Mutating a minibinder against a bacterial integron-associated protein

The target was a bacterial integron-associated effector binding protein domain-containing protein.

Target sequence: MEKEVYILASVRTNNFTDDALQDKIRAVWHTAREKNDGGMLYGIYHDYESDYRGDYTLSVATTSPISDDVIALPQATYTTYITSAPHIFDTWESIWQRESEGSINRAYTIDFERYLEDGRVEIFVAFK

Starting binder: DDDKDEIEREIAAINRAFASFYAWMLYQLKSLKDDDGDDKKALLEEMKALLEKFTERRKELLKKYKQ

Backbone model:
């Protein structure tokens, strides 16, 4: 796992109040795909205003050093989940269910996802 | 109440999963040039249908949440 990655595109949004959320997500991923030259892509959720209810930034980054926008992935305590496209929804719902129950205490600092060549997605959730 | 909290979590999960599904689809569409057979094409069509289903579910939930 890389300690730092190179941001290709970013977008600021909100889960509940941004009517353009899906358009923004499509655009940021398209922009990053066009810029990327074969590095592994990361989806990075950061600059949380508060928790999942507040504004946050989604950045798409690559392991290839092709941009001047470097982001460091913190040496934090992460809960790691390995999932795949059919199960991504269930995985995130489970994470929030565990938070709602008090089973995990999320930090809301930086969370990220790695997109593996075999179609798996690794999810890293920061907690305190 | 508990129902509102569940709606909030479902909306957040759909939004996060939408980003991941979209990224995954972009990669799989790029790699369809490989001779991966009918199973991969069937999986992609199933995932497109699932994405559309969650998009409609999200619209429904947002209407309830914003009432």

All structures and binding outcomes described here were computed, not measured.

Trial 1 made R58M in the binder's second helix, where the arginine grazed target N15, D18, L21 and Q22. Computed binding went down. Methionine kept only a faint contact with Q22, and binder N15 lost a hydrogen bond to target N15, suggesting that arginine helped organize this polar patch.

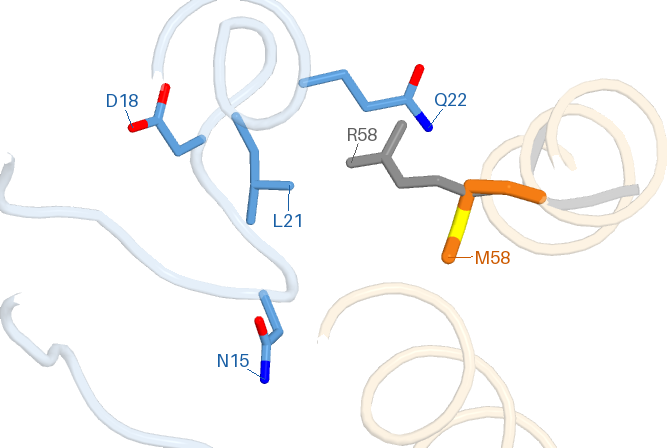
R58M near target N15, D18, L21 and Q22, with the old side chain gray, the new one orange and target residues blue. Only one of the repeated predictions is pictured each time, with dashes for its possible hydrogen bonds; a bond that most other predictions lack is treated as absent in the text.

Trial 2 combined N15L and T55H. Binder N15, in the first helix, hydrogen-bonded to target N15 and rested against L21, while T55 brushed target Q22. The pair was predicted to bind worse. Leucine kept the packing but could not make the hydrogen bonds, a plausible cause since histidine still only brushed Q22.

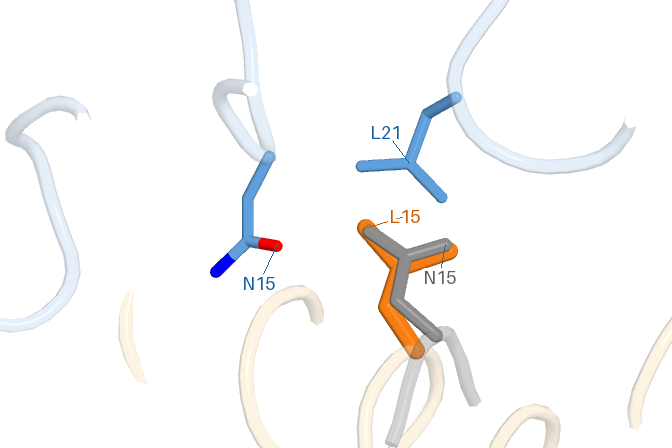
N15L beside target N15 and L21.

Trial 3, A23D, replaced a first-helix alanine lying against target W29 and Y115. The prediction hardly moved, so the starting design remained the running best. Aspartate formed a salt bridge with target R33, perhaps offset by losses that included the hydrogen bond from binder S20 to target E113.

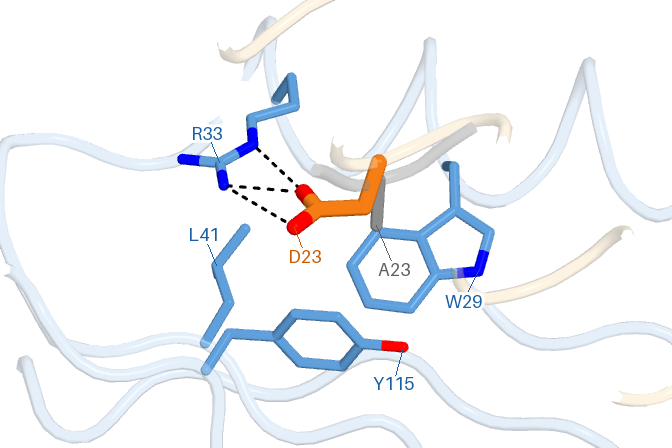
A23D among target W29, R33, L41 and Y115.

Trial 4 paired A13G with I14V in the first helix. Both original residues touched target F89, and A13 also met W92, E93 and W96. Computed binding stayed about level. The smaller replacements made only glancing contacts, so the lost packing seemed dispensable.

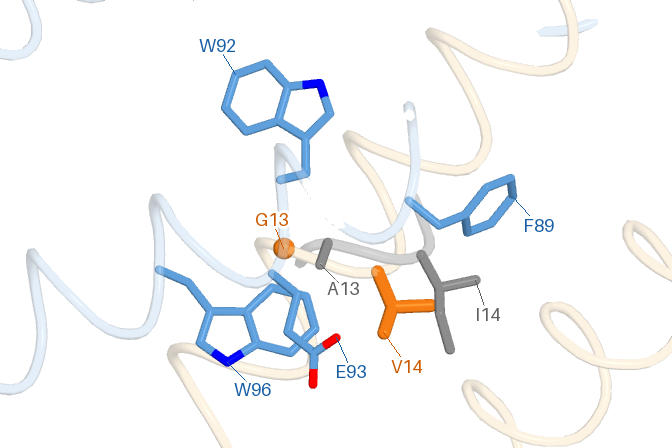
A13G and I14V with target F89, W92, E93 and W96.

Trial 5 made R16M and L50F. In the first helix, R16 lay against target Y45, W92 and W96, near the positively charged R106; in the second, L50 had no lasting target contact. The calculation disfavored the pair. Methionine lost W96, and phenylalanine just reached target A85. Arginine's charge may have suited the aromatic rings, though either mutation could have been responsible.

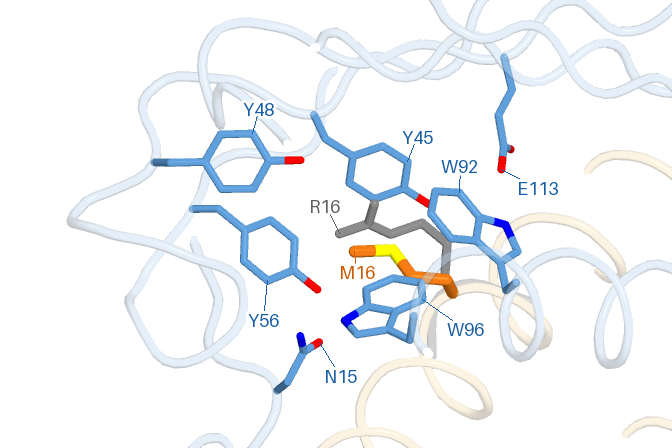
R16M with target residues including Y45, W92 and W96.

Trial 6, S20V, changed a first-helix serine that touched target I88 and hydrogen-bonded to E113. By the model, it was about as likely to bind. Valine nestled against target I88, E113, Y115 and V121, apparently trading a hydrogen bond for packing of similar worth.

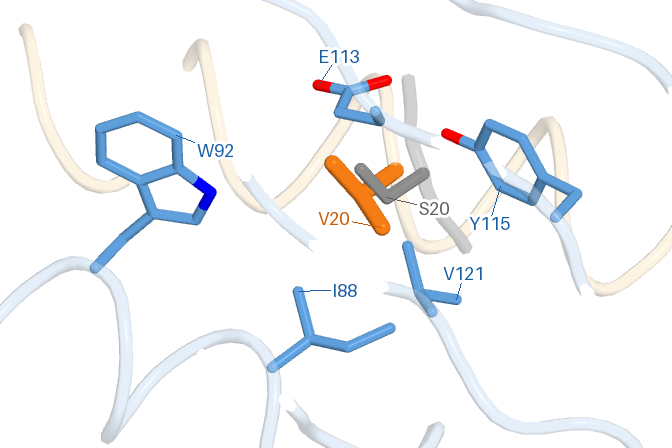
S20V among target I88, W92, E113, Y115 and V121.

Trial 7 made T55S in the second helix, where threonine skimmed target Q22. The calculation had no real preference. Serine skimmed Q22 too, suggesting that the missing methyl group had contributed little.

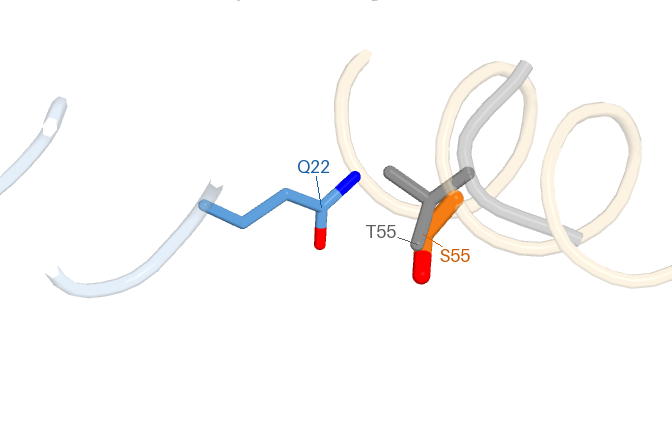
T55S beside target Q22.

Trial 8, A23M, lengthened the side chain facing target W29 and Y115. Predicted binding was essentially unchanged. Methionine kept both contacts and reached target L41, so there seemed to be room for bulk but little reward for it.

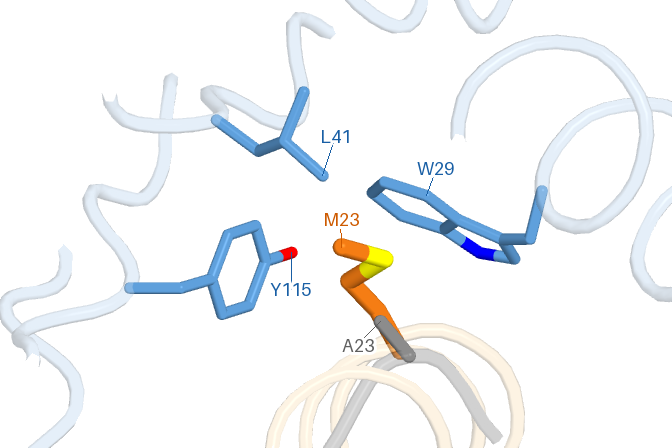
A23M with target W29, L41 and Y115.

Trial 9 combined R9M and E10K in the first helix. R9 rested on target W96 and S100, while E10 touched F89 near the similarly charged E93. The result was roughly a tie. Methionine added target Y52, and lysine formed a salt bridge with E93 but left F89, so gains and losses may have cancelled.

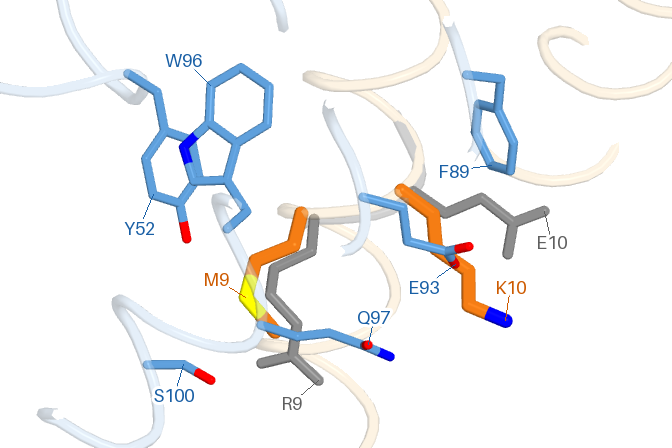
R9M and E10K with target Y52, F89, E93, W96 and S100.

Trial 10 made E8L and A13S. In the first helix, E8 touched target F16 and formed a salt bridge with R53, while A13 sat against F89, W92, E93 and W96. Computed binding held steady, and the starting design was still the running best. Leucine kept only F16; serine kept W96 and hydrogen-bonded to the E93 backbone, possibly compensating for the lost contacts.

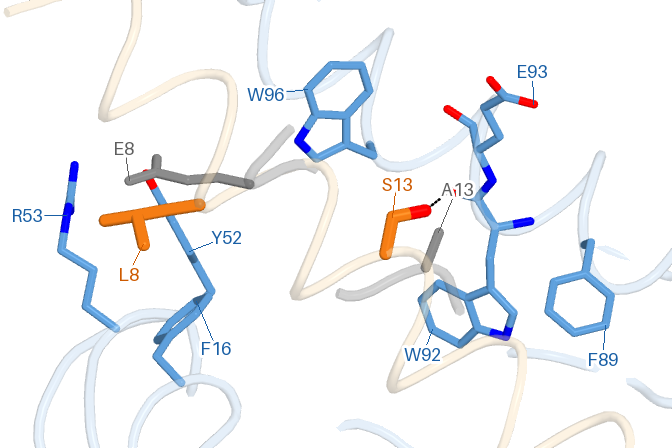
E8L and A13S with target F16, R53, F89, E93 and W96.

Trial 11, L50M, altered the second-helix leucine that had no persistent target contact. The mutant was predicted to bind better and became the running best. Methionine made no steady contact either, although binder R58 gained a hydrogen bond to the backbone of target D18. The effect may have been indirect; the contacts did not clearly explain it.

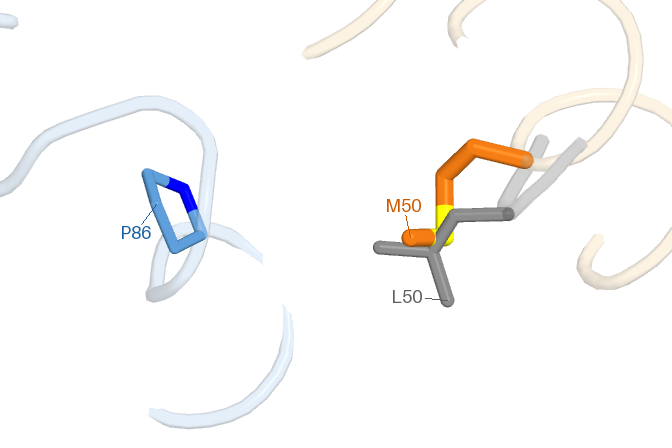
L50M with target P86.

Trial 12 added A23G and K30D in the first helix. A23 lay against target W29 and Y115, and K30 grazed R33. Computed binding went up, and both mutations joined L50M. Aspartate formed a salt bridge with R33. Glycine made only light contact, but the backbones of binder A19 and S20 gained hydrogen bonds to target W29 and Y115, respectively. Complementary charge and a more accessible backbone could each have helped.

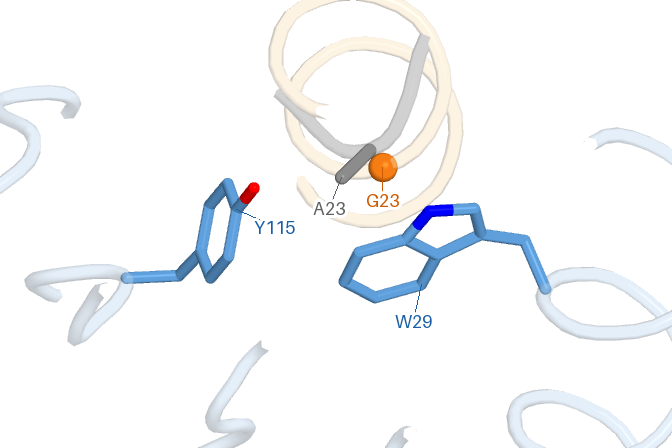
A23G beside target W29 and Y115.

Trial 13 combined E8I and R16M. E8 met target F16 and paired with R53, while R16 lay against Y45, W92 and W96. By the model, this design was far less likely to bind than the running best. Isoleucine added target Y52 but gave up the salt bridge, and methionine lost W96. Since losing that bridge had been tolerated in trial 10, R16M seemed the likelier cause.

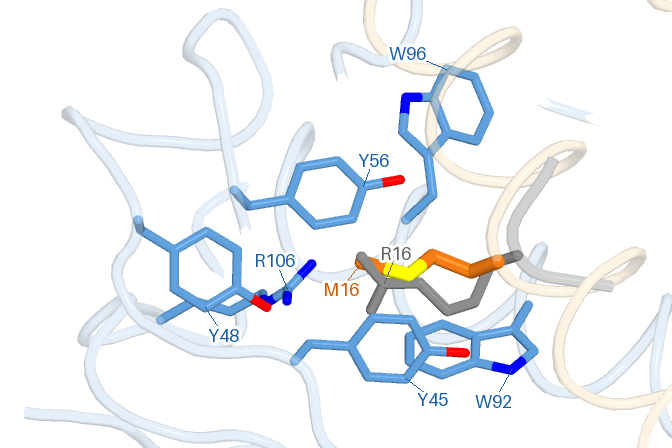
R16M with target Y45, W92, W96 and R106.

Trial 14, A12G, removed a first-helix methyl group resting on target Y52 and W96. The calculation disfavored it. Glycine only brushed those rings and target N15, so the cost probably came from lost packing, a more flexible helix, or both.

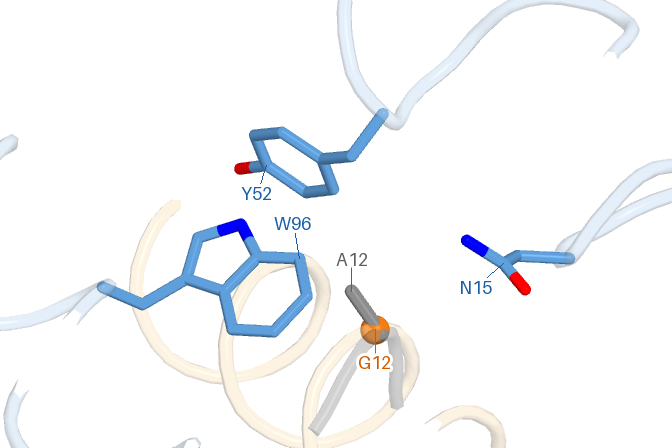
A12G near target N15, Y52 and W96.

Trial 15 made F21L and Y27M in the first helix. F21 touched target A85 and I88, and Y27 lay against L116 and E117. The calculation favored the pair, and both entered the running best. Leucine kept the same partners, while methionine switched to target W29, L41 and Y115. Binder M47 also gained target A85 and P86, and binder R58 recovered the D18 hydrogen bond it had lost in trial 12. A better hydrophobic fit was plausible, though neither mutation was tested alone.

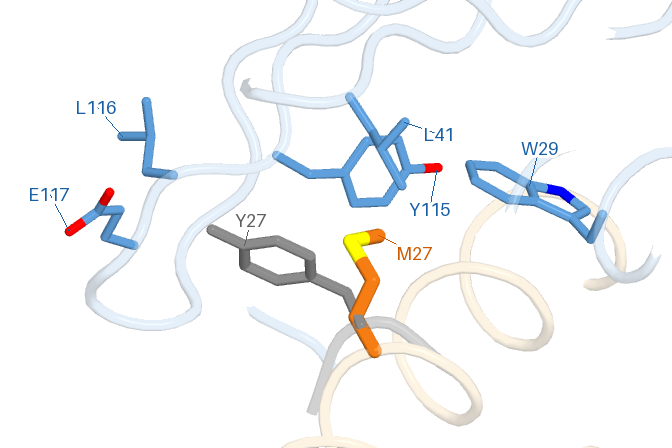
Y27M with target W29, L41, Y115, L116 and E117.

Trial 16 paired R16M with L26E. R16 contacted target Y45, W92 and W96, and L26, further along the same helix, touched W29, H30 and R33. Computed binding fell sharply. Both replacements kept those partners, and glutamate added a salt bridge with R33, but binder A17, F18 and M27 lost packing against target I88, I25 and W29, respectively. The bridge apparently could not make up for the altered fit or the missing arginine.

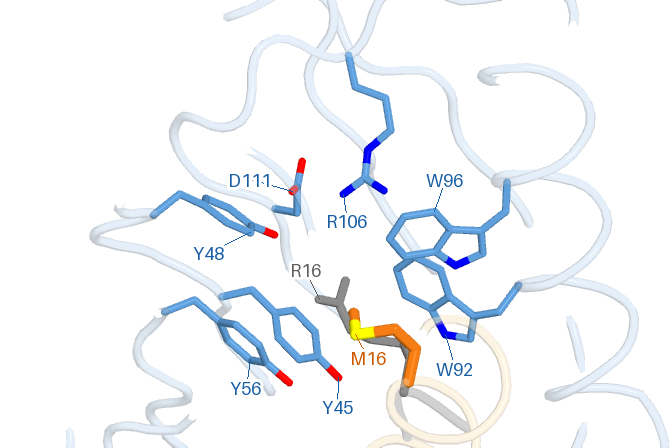
R16M amid target Y45, Y48, Y56, W92, W96, R106 and D111.

Trial 17 made D5K and R16M. Early in the first helix, D5 formed a salt bridge with target R53, while R16 sat against its usual aromatic partners. The design was predicted to bind worse. Lysine had no stable target contact, whereas methionine retained Y45, W92 and W96. Losing either the bridge or arginine's charge could have explained the drop.

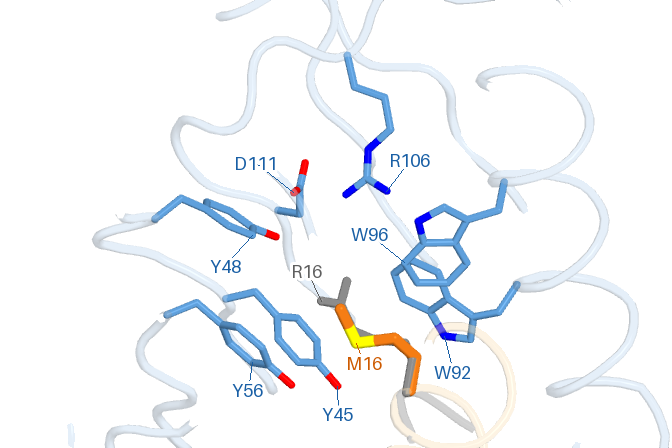
R16M alongside target Y45, W92, W96, R106 and D111.

The overall best design came from trial 15 and carried F21L, A23G, Y27M, K30D and L50M. It was predicted to bind far better than the start.

Final binder: DDDKDEIEREIAAINRAFASLYGWMLMQLDSLKDDDGDDKKALLEEMKAMLEKFTERRKELLKKYKQ

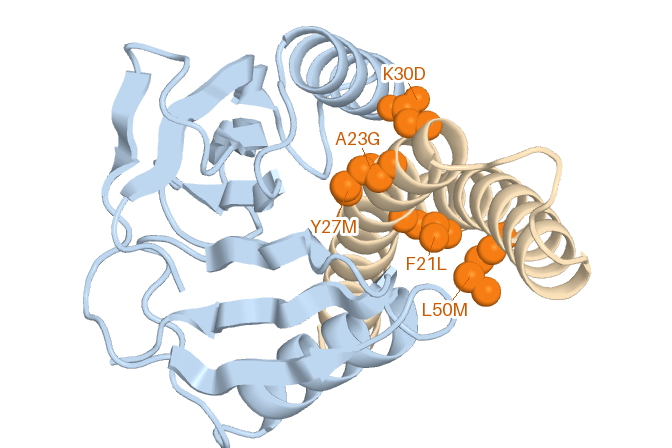
The final complex, with the target pale blue, the binder pale orange and the side chains that differ from the start as orange spheres.

Against this target, the predictions favored an interface carried mainly by the binder's first helix. They favored alanine at 12 against target Y52 and W96, a hydrogen-bonding asparagine at 15, and arginine at 16 among target Y45, W92 and W96. Further along, they favored glycine at 23 together with an acidic residue at 30 facing target R33, and leucine at 21 together with methionine at 27 reaching target W29, L41 and Y115. Methionine at 50 helped computed binding without a steady contact, while binder positions 9, 10, 13, 14 and 20 tolerated the changes tried.

The predictions argued against glycine at 12, methionine at 58 and, less certainly, leucine at 15. Above all, they favored keeping R16 despite the nearby positive charge of target R106: every design containing R16M was predicted to bind worse, although that mutation always came with another.